# Fitting a minibinder to a Chryseobacterium FG-GAP repeat protein

A lone tryptophan marks the binding site on this FG-GAP repeat protein from Chryseobacterium, a surface of strands and loops mixing hydrophobic and charged side chains. The binder is an 89-residue minibinder. All structures here are predicted, and the binding outcomes are computed from them rather than measured.

Target sequence: MKNTLLIFLVFSSLNIYAQQKNNTEHFTVRVREEMGDLNRDGLQDKVILTMDTVDVQQPLKLQIFLLQSNRKLRLEFSSKEVFNPQYPNGKYGGDQVPSALIENGNLILYCEIKDVKEYYTFRYQNGKFELIQISKIVWDGKDTTTETKFDLVKGEKTEVSQLLGSEKKKKKKPTKIALKALPTLLNFRYPENQLE

Starting binder: GRKLSYKERIPTPELNVDVYLYRDKEKDIYIFEAKPRDPGTDPNLIVDYLLERAEDVANAQGYKDFDVEEEYDPDTGTVTLYVKLKGKK

Folding the sequences together gives this model.
């Protein structure tokens, strides 16, 4: 057998690499699974959010698969850096488990800490998930909600406040957002990528 | 008639609902409607969530308490609370 030693070395290398991956990362718990058309090709793509519950910090991994015309899913994005672990340094961080979903052909990341809910909308374009909108809803803990919307395509920030249970809304005059380029999912980390 | 006061998308894995708050001034009630994306969502989780929202509305409007009537559509999983505020602070 002319390749017996080579085959052994290849298997040994693969086993070492696979063992290191399996022993250090166990993203086996599916927190969320969503289907939808992200790249506007008429095919159903998949977004998966998984948790490693073997790791005491319980980190999260976001994966996005685009369905190809040959009926195979291609991994387009994978990162465990988008969200903080649920138990940073072994202590509960106060964050609700985030969500990833597909609505109107866009990826939406939902993040909640205490009385602050945030929705990050990403458009897939030119091989990138570009951040096009942020909606932040803040409950003051008493009687008022405030929604701040950042339209990053138009470069505009708006704010609306409302007494809960009232039909009356208080709107601030829109202001401008100075951006050179749209942020992308690759450079996104909640909560560190906060605007204003 | 009833008029929409507030709408919220709650996309958490265990709840995954669209929540609507209506004010009906003629009947002097608030109507909380939650439509789950999964009709099999446990209606008790939805009721618990809406009751917390009703308490928030009562406090925001200056009331100590409220009466509630519950309605459940098992085909869609929709839960509706009809809330009458009482005991003005």
């Amino acid at each position: 057998m002319k390749n017996t030693l080579l085959i052994f070395l290849v298997f040994s290398s693969l086993n070492i690499y696979a063992q290191q991956k399996n022993n250090t990362e166990h993203f086996t718990v599916r927190v969320r699974e969503e289907m939808g058309d992200l790249n506007r090709d008429g095919l159903q793509d998949k977004v998966i959010l998984t948790m490693d519950t073997v790791d005491v910090q319980q980190p999260l991994k976001l994966q996005i698969f685009l369905l190809q015309s040959n009926r195979k899913l291609r991994l387009e994005f994978s990162s465990k850096e988008v969200f903080n672990p649920q138990y940073p340094n072994g202590k509960y961080g106060g964050d609700q488990v985030p969500s990833a979903l597909i609505e109107n052909g866009n990826l939406i990341l939902y993040c909640e800490i205490k009385d602050v809910k945030e929705y990050y909308t990403f458009r897939y374009q030119n091989g990138k998930f570009e951040l096009i909108q942020i909606s932040k809803i803040v409950w003051d803990g008493k009687d008022t909600t405030t929604e701040t919307k950042f339209d990053l395509v138009k470069g505009e920030k708006t704010e609306v406040s409302q007494l809960l249970g009232s039909e009356k809304k208080k709107k601030k005059k829109p202001t401008k957002i100075a951006l050179k380029a749209l942020p992308t999912l690759l450079n996104f980390r909640y909560p560190e990528n906060q605007l204003e | 008639g009833r008029k929409l006061s507030y709408k919220e998308r709650i996309p958490t894995p265990e709840l995954n609902v669209d929540v609507y708050l209506y004010r009906d001034k003629e009947k002097d009630i608030y109507i909380f409607e939650a439509k789950p994306r999964d009709p099999g969502t446990d209606p008790n989780l939805i009721v618990d969530y809406l009751l917390e929202r009703a308490e928030d509305v009562a406090n925001a409007q200056g009331y100590k308490d409220f009466d509630v009537e519950e309605e459940y559509d098992p085909d869609t999983g929709t839960v509706t609370l009809y809330v009458k505020l009482k005991g003005k602070k």

Each mutant is built on and compared with the baseline, meaning the best design so far.

## The first strand and the helix

I10E: predicted binding deteriorates sharply versus the baseline. I10, on the binder's first strand, rests against target K117, and the mutant cannot be placed reliably. Glutamate could pair with lysine in principle, but this spot may need nonpolar contact with the lysine's carbon chain.

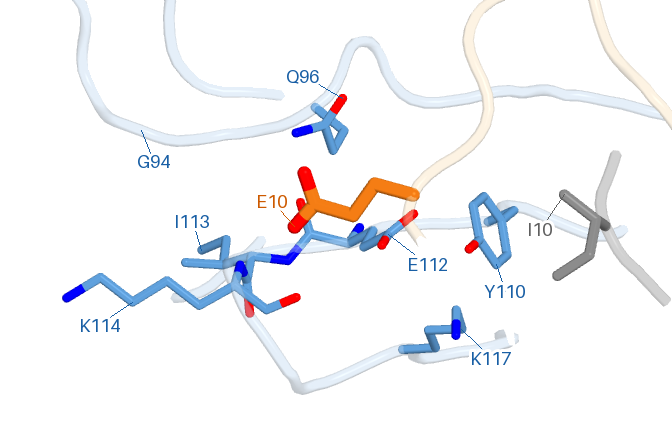
I10E overlaid on the earlier pose near target Y110, E112 and K117, with the old side chain gray, the new one orange and target residues blue. The close-ups each come from a single predicted structure, whose polar contacts are dashed; a bond that most other predictions lack is treated as absent in the text.

Introducing A60N into the binder greatly lowers its predicted affinity. Helix residue A60 nestles against target loop residues D143 and L164. Asparagine yields no trustworthy docking arrangement, perhaps because it is too large or polar for that space.

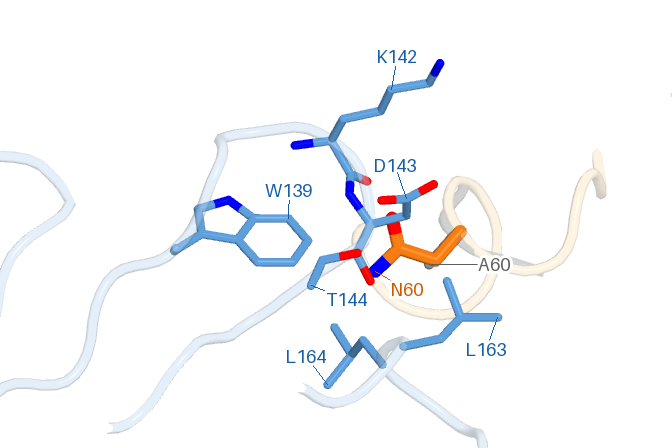
A60N overlaid on the earlier pose, beside target W139, D143 and L164.

Probably, Q61K leaves the binder holding the target far less tightly in the model. Binder Q61, on the helix, hydrogen-bonds to the backbone of target L164, whereas the lysine mutant has no dependable pose. A neutral amide may suit this loop better than a charge that needs solvation.

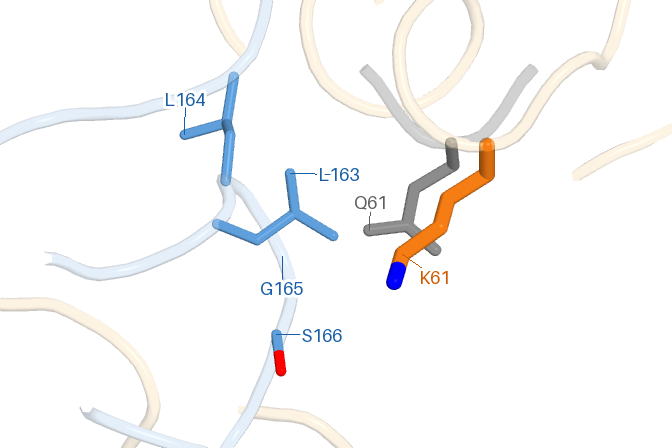
Q61K beside target L163, L164, G165 and S166.

Carrying E8I, the binder forms a predicted interaction much weaker than the baseline's. E8, on the first strand, lies against target K117 and forms a salt bridge with it. Isoleucine cannot supply that charge, which may be why the complex becomes uncertain.

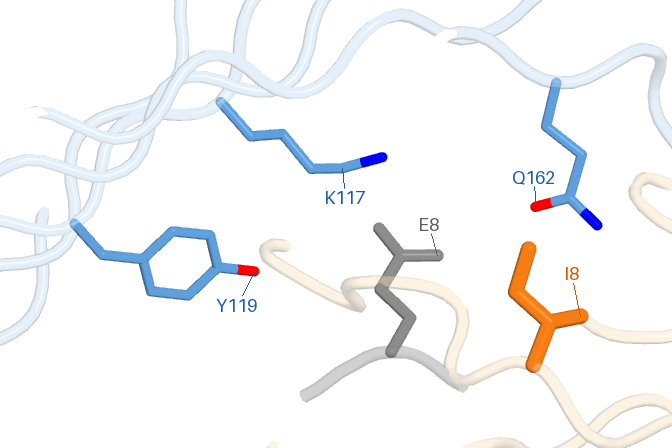
E8I overlaid on the earlier pose, near target K117, Y119 and Q162.

Bearing the D56R swap, the binder is predicted to bind more strongly. This helix position touches the target's tryptophan, W139, before and after, while binder V57 loses its contact with target L164. Arginine's long chain and flat charged tip plausibly suit an aromatic ring better than aspartate does. D56R joins the baseline.

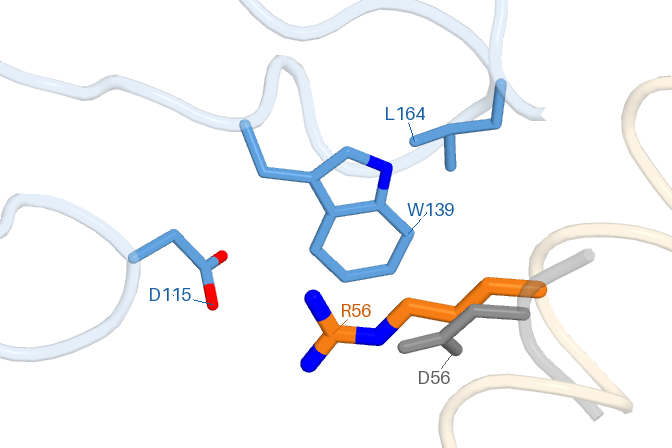
D56R with target D115, W139 and L164.

The modelled interface after A60S is plausibly far less stable. Alanine's fit against target D143 and L164 gives way to an unresolved binding mode. Serine adds only a hydroxyl, suggesting that even a little bulk or polarity is costly here.

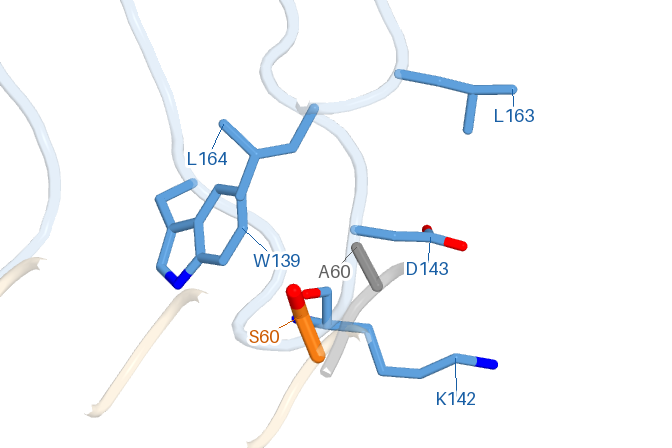
A60S near target W139, D143 and L164.

## The first strand and the residues beyond it

S5I: predicted binding improves greatly over the baseline. Binder S5 hydrogen-bonds to target Q162 and the backbone of S166. Isoleucine gives up those side-chain bonds, keeps the bond from its own backbone to Q162, and settles against target G165 and E167. Covering this loop may be worth more than polar bonds that water could also supply.

Elsewhere, binder T12 and P13 gain contacts with target Y110 and V31 respectively, and binder D38 pairs with target R32, so better overall seating may contribute. S5I is carried forward alongside D56R.

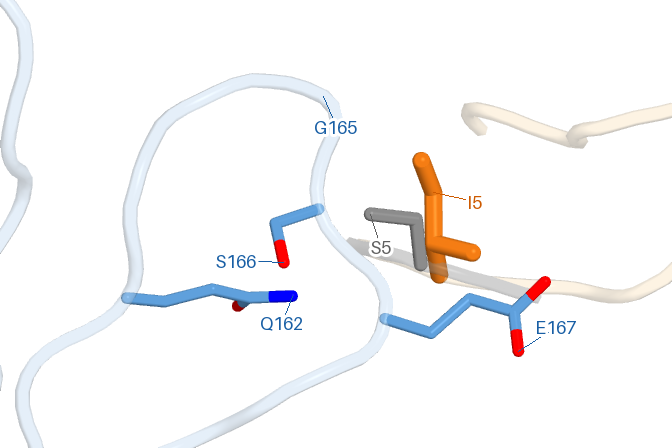
S5I with target Q162, G165, S166 and E167.

Introducing R9E into the binder sharply lowers its expected affinity. The backbone at this strand position still hydrogen-bonds to target Y119, but a salt bridge with target E103 becomes a close approach of negative charges, the likely cause. Binder P13 also leaves target V31, and binder D38 loses its bridge to target R32.

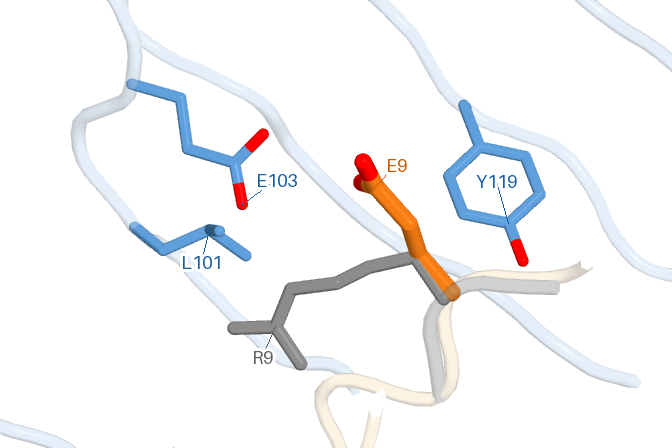
R9E beside target L101, E103 and Y119.

Probably, T12W leaves the binder attached about as tightly in the prediction. This loop residue trades contact with target Y110 for contact with Q96 and a hydrogen bond to E112. Binder R9 gains a salt bridge to target E34 and contact with L101, while binder I5 loses target E167. The gains and losses seem to cancel, and the baseline keeps threonine.

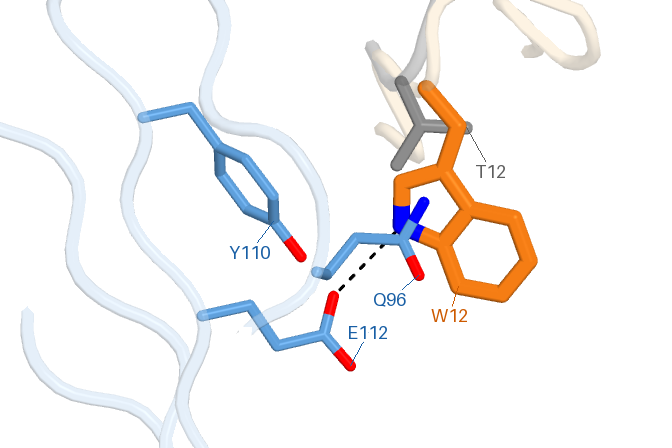
T12W with target Q96, Y110 and E112.

Carrying P13A, the binder forms a computed interaction stronger than the baseline's. The loop proline leans on target V31 and V97, whereas alanine only grazes V31, R32 and S99. Target R32 loses its salt bridge with binder D38 but gains a hydrogen bond to the backbone of binder P11. Removing the rigid ring may let the loop sit more comfortably, despite less direct contact. P13A enters the baseline.

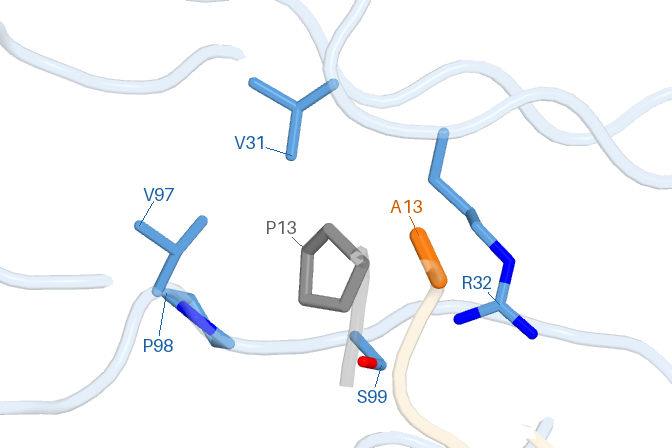
P13A near target V31, R32, V97 and S99.

Bearing N16P, the binder is predicted to bind far less strongly. N16, on the second strand, merely brushes target R32, and proline makes no lasting contact. Binder I10 loses target K117, while binder P11 loses its bond to target R32 and its contact with Y119, though it now presses against S99. Proline lacks a backbone NH for strand pairing, so it may distort the support for the binding loop.

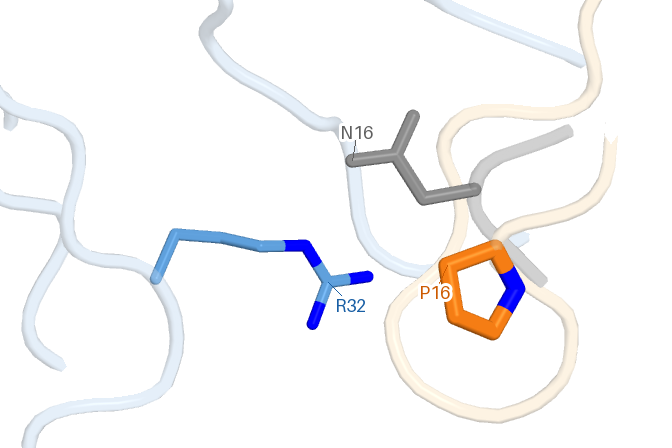
N16P with target R32.

The predicted interface after E8W is plausibly much less stable. The salt bridge to target K117 disappears, and tryptophan finds no consistent partner. Binder I5, I10 and P11 lose their links to target E167, K117 and R32 respectively, although binder D38 regains R32. Together with E8I, this suggests that hydrophobic bulk cannot replace the negative charge.

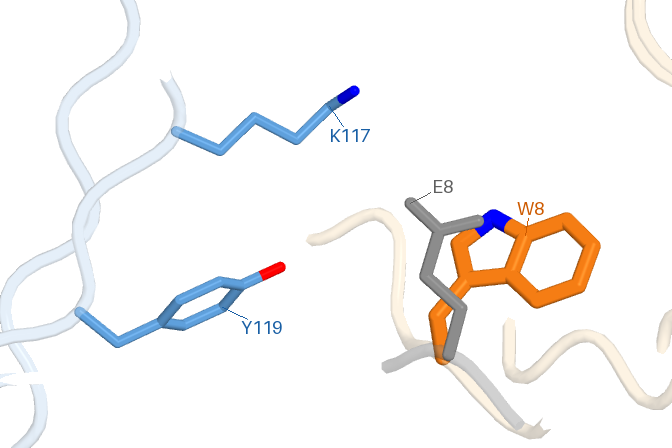
E8W beside target K117 and Y119.

## The helix against the target's loops

A60S, now on the baseline that includes S5I and P13A: predicted binding deteriorates. Serine keeps alanine's contacts with target D143 and L164 and adds hydrogen bonds to their backbones. Those bonds may not repay the cost of stripping water from the hydroxyl. The drop is milder than before, perhaps because the rest of the interface now holds the binder in place.

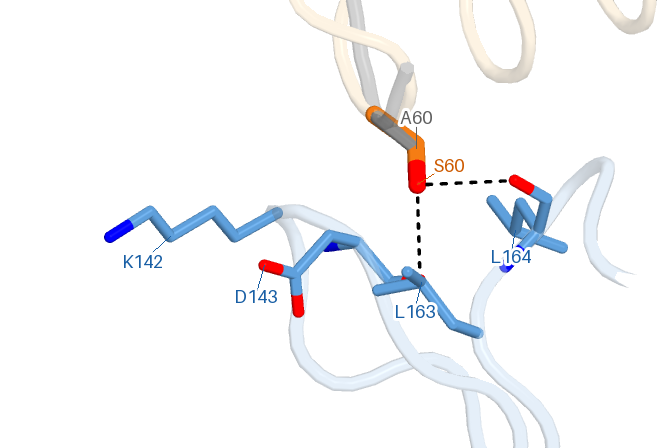
A60S with target K142, D143, L163 and L164.

Introducing Q61M into the binder lowers its modelled affinity. Methionine preserves the contact with target G165 but loses the hydrogen bond to the L164 backbone, and binder I10 slips off target K117. With lysine also faring poorly, the amide itself appears to matter.

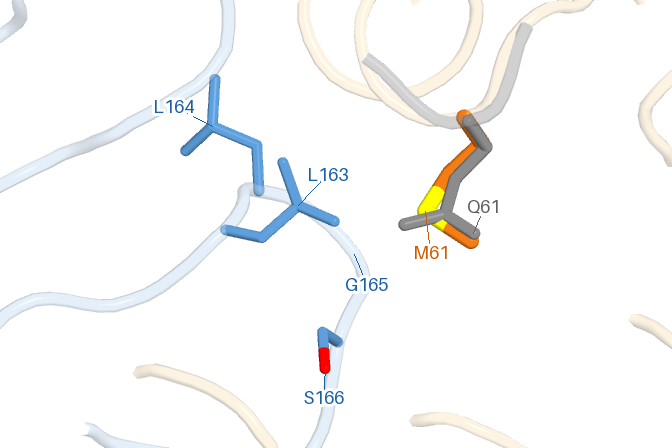
Q61M beside target L163, L164, G165 and S166.

## The strand beside target E103

Probably, R9D leaves the binder gripping the target less tightly in the model. As with R9E, the backbone bond to target Y119 survives while attraction to E103 turns into repulsion. Binder R37 also switches its salt bridge from target E103 to E34. Both acids lose ground, which points to charge more than length.

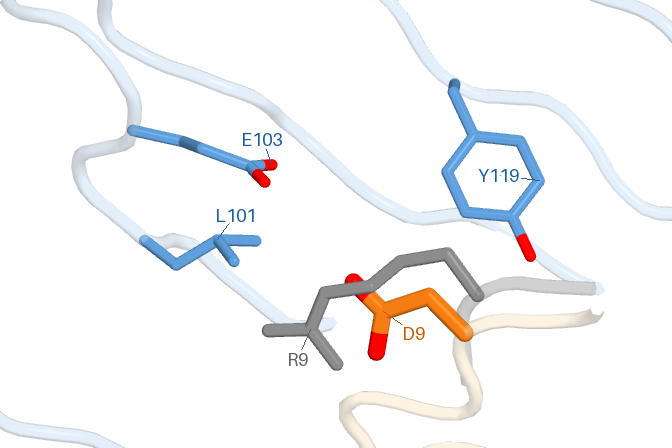
R9D near target L101, E103 and Y119.

## What this target wants

The best design overall carries S5I, P13A and D56R, and its predicted binding is far better than the starting binder's, with a confidently modelled interface.

Final binder: GRKLIYKERIPTAELNVDVYLYRDKEKDIYIFEAKPRDPGTDPNLIVDYLLERAERVANAQGYKDFDVEEEYDPDTGTVTLYVKLKGKK

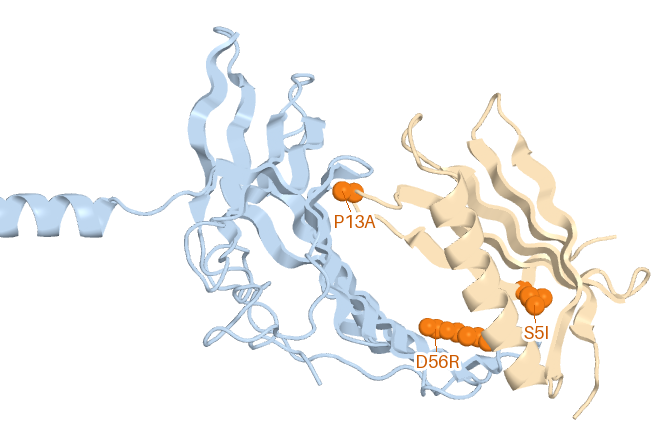
The whole final complex, with the target pale blue, the binder pale orange and the S5I, P13A and D56R side chains as orange spheres.

Along the binder's first strand, the predictions favor hydrophobic side chains at position 5, against target G165 and E167, and at 10, against K117. Between them they favor complementary charges: glutamate at 8 for target K117 and arginine at 9 for E103. In the following loop, binder P11 sits on target L101, Y110 and Y119, although no swap tests it. Position 12 accepts threonine or tryptophan, and alanine outperforms proline at 13.

On the helix, the predictions favor arginine at 56 against target W139, a small nonpolar alanine at 60 against D143 and L164, and glutamine at 61 bonding to the L164 backbone. They argue against acids at binder positions 9 and 10, hydrophobic replacements at 8, proline at 16, larger polar groups at 60 and losing the amide at 61.